Client: How does a small protein grip a surface that mixes acidic and basic side chains with nonpolar groups and exposed backbone? My target is a UDP-glucose/GDP-mannose dehydrogenase C-terminal domain-containing protein from Alphaproteobacteria.

Target sequence: MPRHVVDELAKALDRRCGKALSRSRILIIGLAYKKNVPDIRESPSLRLIELIEEWGGKAEFHDPHVSEIPTTREHMAIKGRRSIELTEAALKDFDAVVVATDHDAIDYQTIADHALLILDTRNVFGRLGLARDTVVKA

Starting minibinder, 68 residues: GKEEEAEFNFQARLLSINLWRVLARGDVESLRDAYEVVKNLSPKKKRRVVRKAVKAALKSYAKYLASQ

Consultant: It has to cover nonpolar surface while giving partners to the polar groups it takes away from water. The structures here are computed, and every binding outcome is inferred from them rather than measured.

Client: The first candidate has Ile17Met in the binder's helix 1 and Lys63Met in helix 3. What happens?

Consultant: The pair is predicted to weaken binding. Met17 keeps isoleucine's contact with target Leu116 and also reaches target Lys92, but Met63 loses the salt bridge to target Glu88. Either the lost charge or the more flexible side chain at 17 could be responsible.

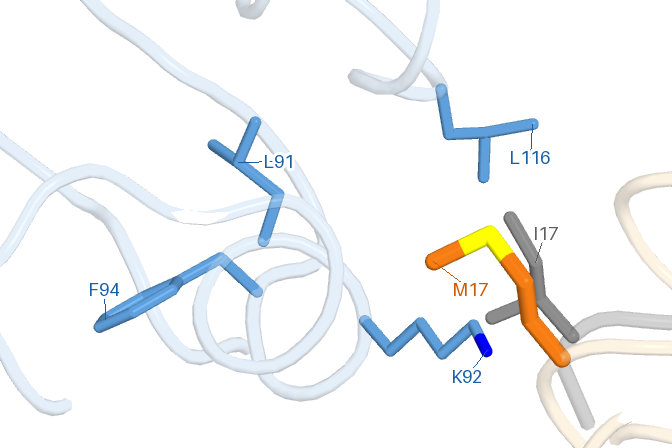
Ile17Met near target Leu91, Lys92, Phe94 and Leu116, with the old side chain gray, the new one orange and target residues blue. These views use one predicted model apiece and draw its polar contacts as dashes; the description keeps to bonds found in a majority of the models.

Client: What about Val38Leu in helix 2, Pro43Glu in a loop and Ala62Lys in helix 3?

Consultant: Predicted binding is about the same. None of these positions holds a steady contact with the target, before or after. Binder Trp20 gains packing against target Ala89, and binder Lys63 against target Glu88, but the starting design stays.

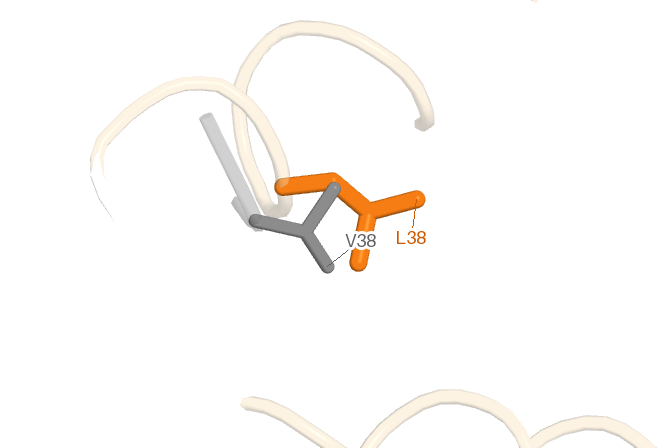
Val38Leu, with no target residue close enough to draw.

Client: And Arg21Tyr and Arg25Asp in helix 1, with Arg32Trp in helix 2?

Consultant: This is expected to be a far weaker binder, with no reliable placement on the target. Arg21 hydrogen-bonds to the backbone of target Lys92 and Phe94 and pairs with Asp95, while binder Arg25 pairs with target Asp93. Arg32 has no steady partner. Removing both salt bridges and putting an acid near Asp93 plausibly explains the loss.

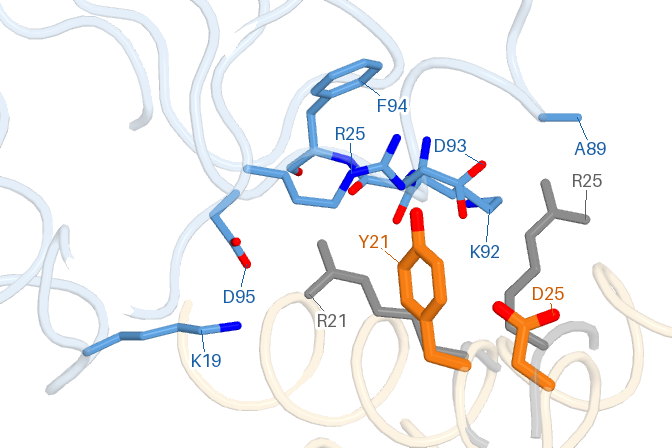
Arg21Tyr and Arg25Asp laid onto the earlier design's pose, near target Lys92, Asp93, Phe94 and Asp95.

Client: Suppose Arg21Tyr comes with Ile17Trp instead?

Consultant: That too is predicted to impair binding severely, leaving the pose uncertain. Tyrosine cannot reproduce arginine's charge pairing, and tryptophan may be too bulky where Ile17 meets target Leu116. Arg21Tyr is the shared suspect, though it is not isolated.

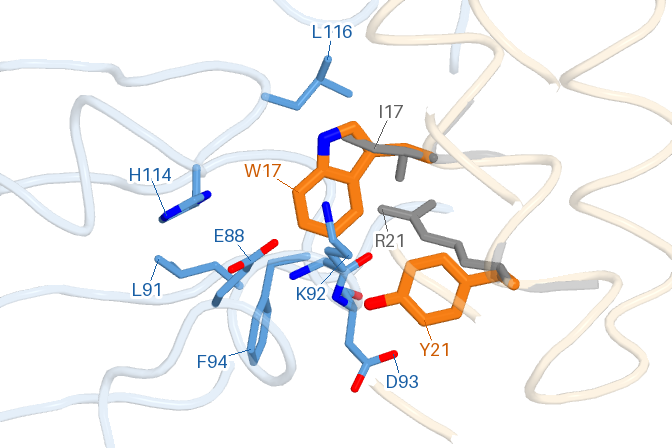
Arg21Tyr and Ile17Trp overlaid on the earlier pose, near target Lys92, Asp93, Phe94 and Leu116.

Client: How do Trp20Tyr, in helix 1, and Arg32Asp fare?

Consultant: They are predicted to leave binding essentially unchanged. Tyr20 lies against target Lys92 as tryptophan does, suggesting that either ring can cover the lysine's hydrocarbon stem. Position 32 has no steady target contact with either charge.

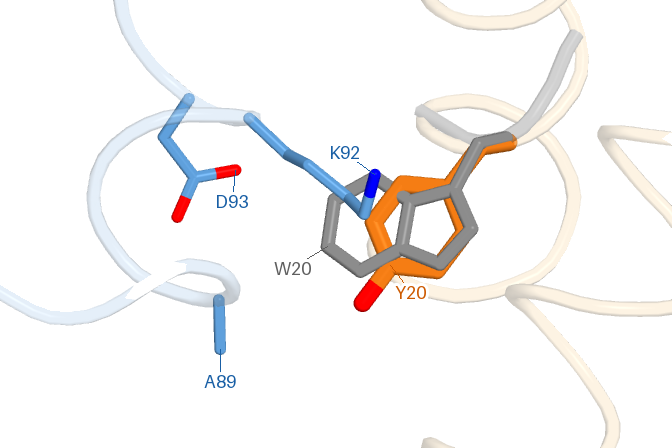
Trp20Tyr beside target Ala89, Lys92 and Asp93.

Client: What of Phe10Trp and Arg25Asn in helix 1, plus Ser60Arg in helix 3?

Consultant: Together they are predicted to weaken binding greatly, and no dependable pose emerges. Phe10 nestles among target Arg16, Cys17, Leu116 and Thr134, where a larger ring may not fit. Asn25 also gives up the charge facing target Asp93, and Arg60 puts a positive charge where serine grazes target Lys92. Any of these could contribute.

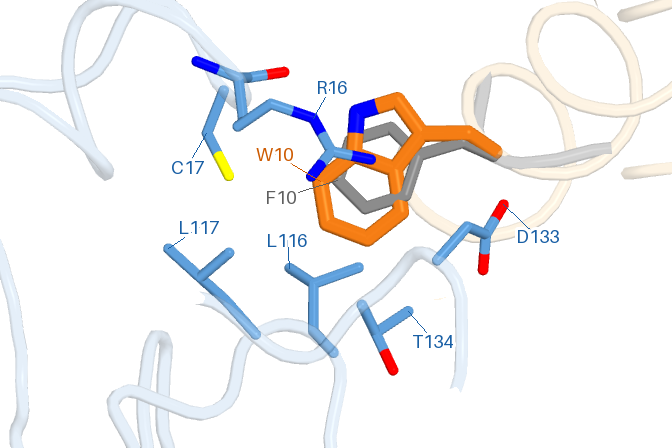
Phe10Trp laid onto the earlier pose, among target Arg16, Cys17, Leu116 and Thr134.

Client: And Arg13Gly alone, in helix 1?

Consultant: That candidate is expected to be a much weaker binder, and it cannot be placed with confidence. Arg13 hydrogen-bonds to the backbone of target Asp113, His114 and Ala115, at the end of a helix, where free carbonyls typically welcome a positive donor. Glycine removes that side chain and may also loosen the binder's own helix.

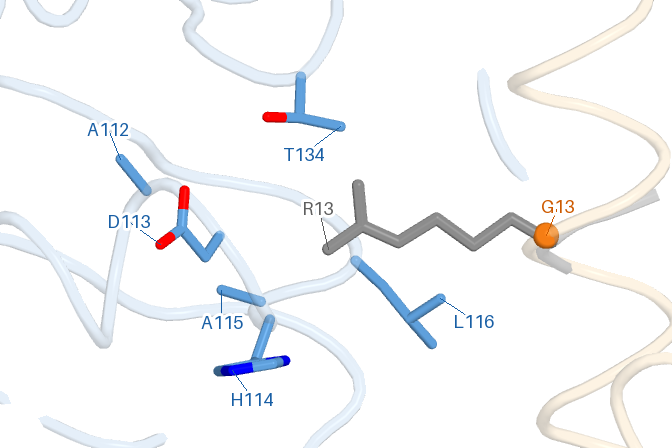
Arg13Gly beside target Asp113, His114, Ala115 and Leu116.

Client: What comes of Arg32Lys, Ala62Lys and Lys63Glu?

Consultant: Little change in binding is predicted. Positions 32 and 62 still lack steady partners, while Glu63 trades the salt bridge with target Glu88 for a nearby like charge. That bridge therefore seems dispensable here, which shifts suspicion in the first candidate toward Ile17Met.

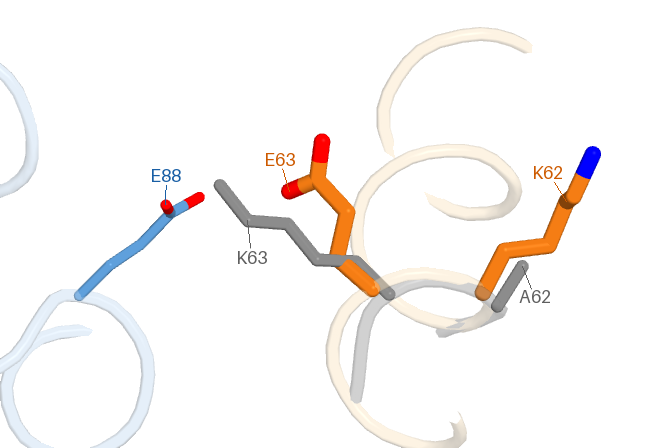
Lys63Glu and Ala62Lys, shown with target Glu88.

Client: And Arg32Lys with Tyr64Lys, in helix 3?

Consultant: These replacements are predicted to impair binding. Neither position touches the target steadily before or after, and binder Arg21 actually gains packing against target Asp93, so the contacts don't explain it. Arg32Lys is tolerated in the previous candidate, making the lost tyrosine the likelier cause.

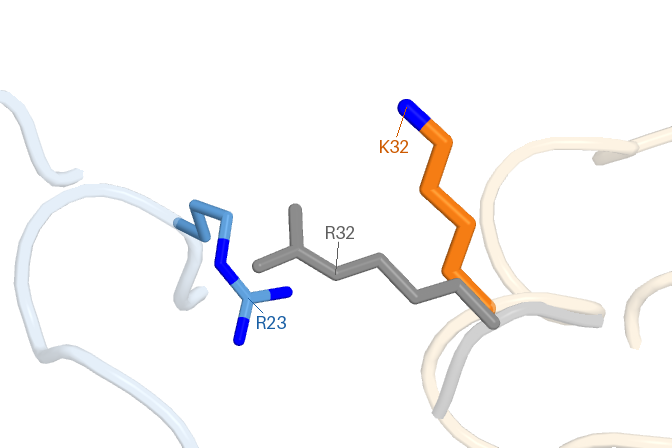
Arg32Lys near target Arg23.

Client: How about Trp20Phe with Lys63Arg?

Consultant: This pair is predicted to strengthen binding and gives the best design so far. Phe20 rests against target Ala89 as well as Lys92, and Arg63 keeps the bridge to target Glu88. Elsewhere, binder Ser60 gains a hydrogen bond to Glu88, and binder Arg13 and Ile17 gain packing against target Leu116 and Lys92 respectively, although binder Asp33 stops packing against target Lys19. The binder may sit more snugly, but neither replacement can take sole credit.

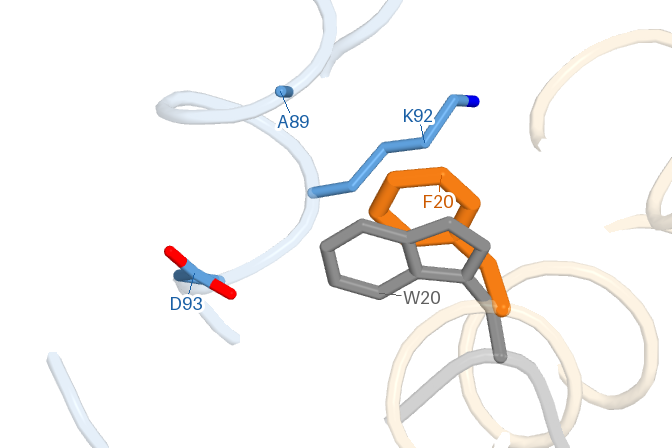
Trp20Phe beside target Ala89, Lys92 and Asp93.

Client: From there, what do Leu14Phe and Phe20Trp in helix 1 and Glu36Arg in helix 2 do?

Consultant: They are predicted to improve binding, and all three carry forward. Phe14 covers target Cys17 and Leu116, as leucine does, but with a broader surface. The restored Trp20 keeps both Ala89 and Lys92. Unlike the unpartnered glutamate, Arg36 hydrogen-bonds to the backbone of target Gly18, despite the like charge of target Arg23 nearby. Fuller packing and the new bond are both plausible contributors.

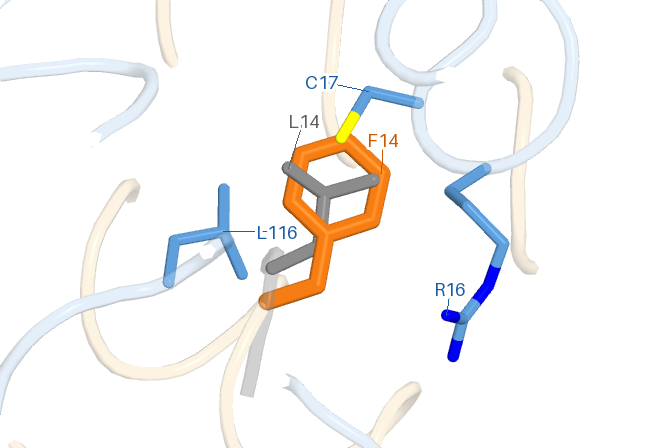
Leu14Phe beside target Arg16, Cys17 and Leu116.

Client: What if that design takes Trp20Tyr and Tyr64Glu?

Consultant: It is expected to become a far weaker binder. In the best design so far, Trp20 and Tyr64 both lean on target Ala89. Tyr20 retains only target Lys92, and Glu64 has no steady contact. Since Trp20Tyr is tolerated earlier, in a different background, I suspect Tyr64Glu or the combined uncovering of Ala89.

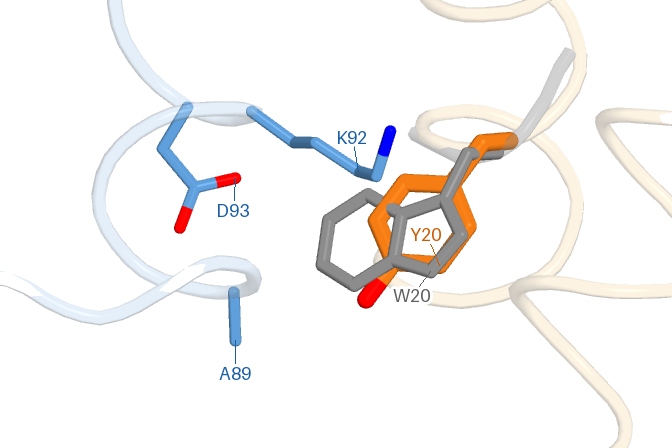
Trp20Tyr with target Ala89, Lys92 and Asp93.

Client: And Arg25Leu by itself?

Consultant: It is predicted to weaken binding. Leucine still touches target Asp93 but cannot form arginine's salt bridge, and a nonpolar group is a poor neighbor for a carboxylate. Binder Arg63 also ends up near the like charge of target Lys92. New hydrogen bonds from binder Arg36 and Ser60 apparently don't compensate.

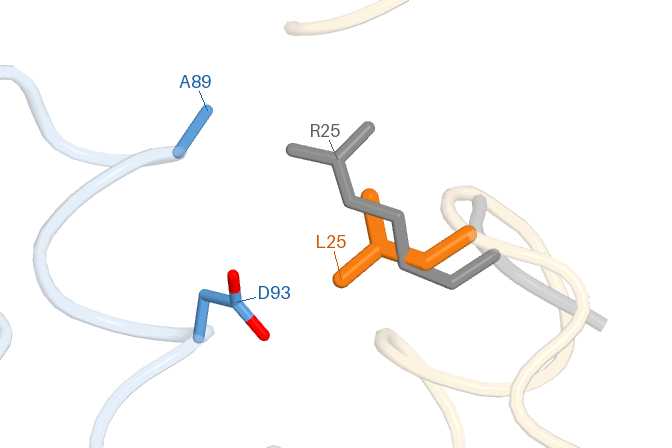
Arg25Leu beside target Ala89 and Asp93.

Client: What happens with Arg13Gln and Arg21Lys?

Consultant: They are predicted to impair binding sharply, with no trustworthy pose. Both arginines donate hydrogen bonds to the target's backbone, Arg13 at Asp113 and Ala115, and Arg21 at Lys92 and Phe94. Glutamine is shorter and neutral, while lysine keeps the charge without the flat spread of donors. Arginine's geometry may matter, though the two effects can't be separated.

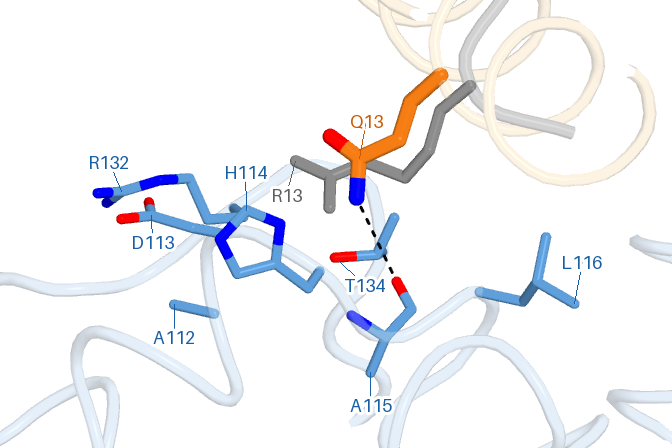
Arg13Gln near target Asp113, Ala115, Leu116, Arg132 and Thr134.

Client: And Ile17Val with Arg21Met?

Consultant: A much weaker binder is expected, again without a settled placement. Valine shortens the side chain lying against target Lys92 and Leu116. Methionine is long, but can supply neither Arg21's backbone hydrogen bonds nor its bridge to target Asp95. That fits the other candidates lacking Arg21, though each carries additional replacements.

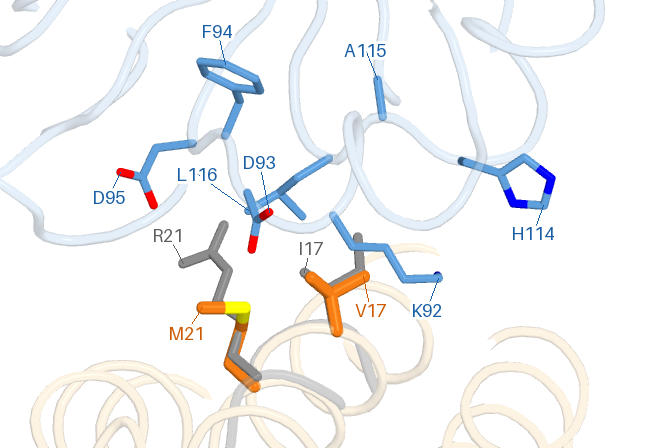
Arg21Met and Ile17Val overlaid on the earlier pose, near target Lys92, Phe94, Asp95 and Leu116.

Client: What does Ala6Gly do, early in helix 1?

Consultant: Binding is predicted to stay about level, so alanine remains. Its methyl group rests against target Asp133, which glycine only brushes. That contact seems to contribute little.

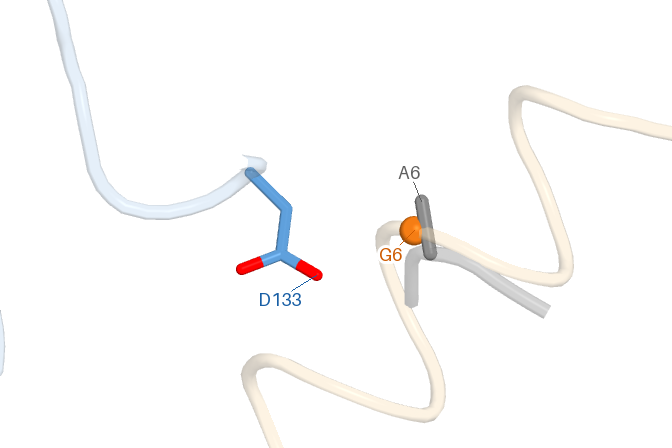
Ala6Gly beside target Asp133.

Client: And Asn18Leu, in the same helix?

Consultant: This replacement is predicted to strengthen binding and is kept. Neither side chain contacts the target steadily, so direct contacts don't explain the gain, although binder Arg36 acquires a hydrogen bond to the backbone of target Cys17. Leucine favors helices more than asparagine does and may steady this one.

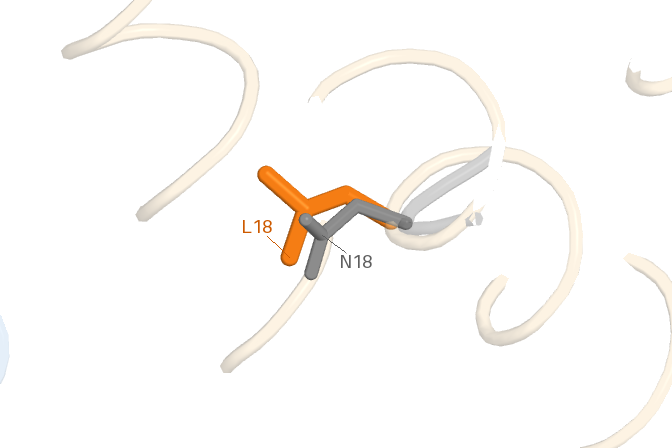
Asn18Leu, with no target residue near enough to show.

Client: What about Phe10Arg?

Consultant: It is predicted to weaken binding greatly. Arg10 still touches target Arg16, now with like charges close together, and loses phenylalanine's contacts with target Cys17, Leu116 and Thr134. Binder Arg13 also loses its packing against Leu116, Asp33 its bridge to target Lys19, and Arg36 its bond to Cys17. This patch appears to need an uncharged, nonpolar partner.

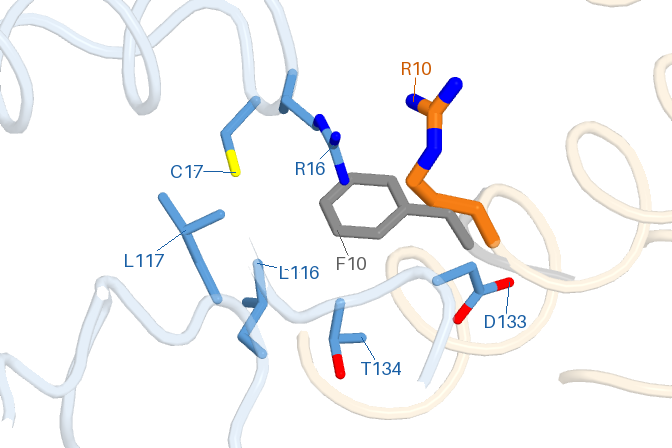
Phe10Arg among target Arg16, Cys17, Leu116 and Thr134.

Client: Which design is best overall?

Consultant: The one carrying Leu14Phe, Asn18Leu, Glu36Arg and Lys63Arg, with Trp20 as at the start. It is expected to be a far stronger binder than the starting design, and its interface is confidently predicted.

Final sequence: GKEEEAEFNFQARFLSILLWRVLARGDVESLRDAYRVVKNLSPKKKRRVVRKAVKAALKSYARYLASQ

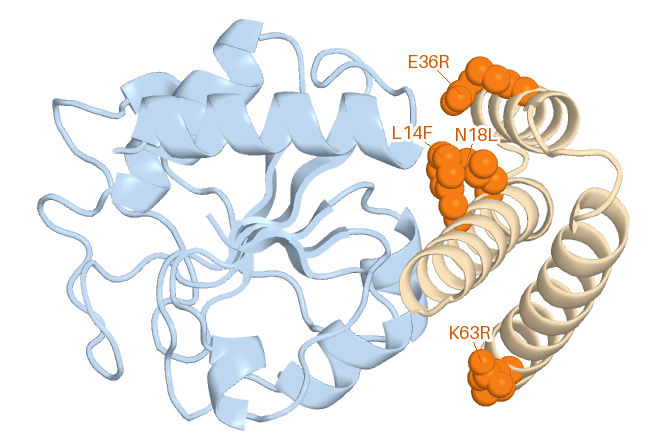
The final complex, with the target pale blue, the binder pale orange and side chains that differ from the start as orange spheres.

Client: So what does this target want from a binder?

Consultant: The predictions favor a helix with a nonpolar face flanked by arginines. Binder Phe10, Phe14 and Ile17 cover the patch around target Cys17 and Leu116, while aromatic rings at 20 and 64 cover target Ala89, with 20 also meeting Lys92. Binder Arg13 and Arg21 bond to exposed backbone, and Arg21 and Arg25 pair with target Asp95 and Asp93. Single replacements support Phe10, Arg13 and Arg25 most directly, along with Leu18, which has no steady target contact.

Arg36 reaching the target's backbone and Arg63 facing target Glu88 belong to favored combinations, although the bridge at 63 looks optional. The predictions argue against putting charge at 10 or 64, a nonpolar residue at 25, or substitutes for the arginines at 13 and 21, even ones that look conservative.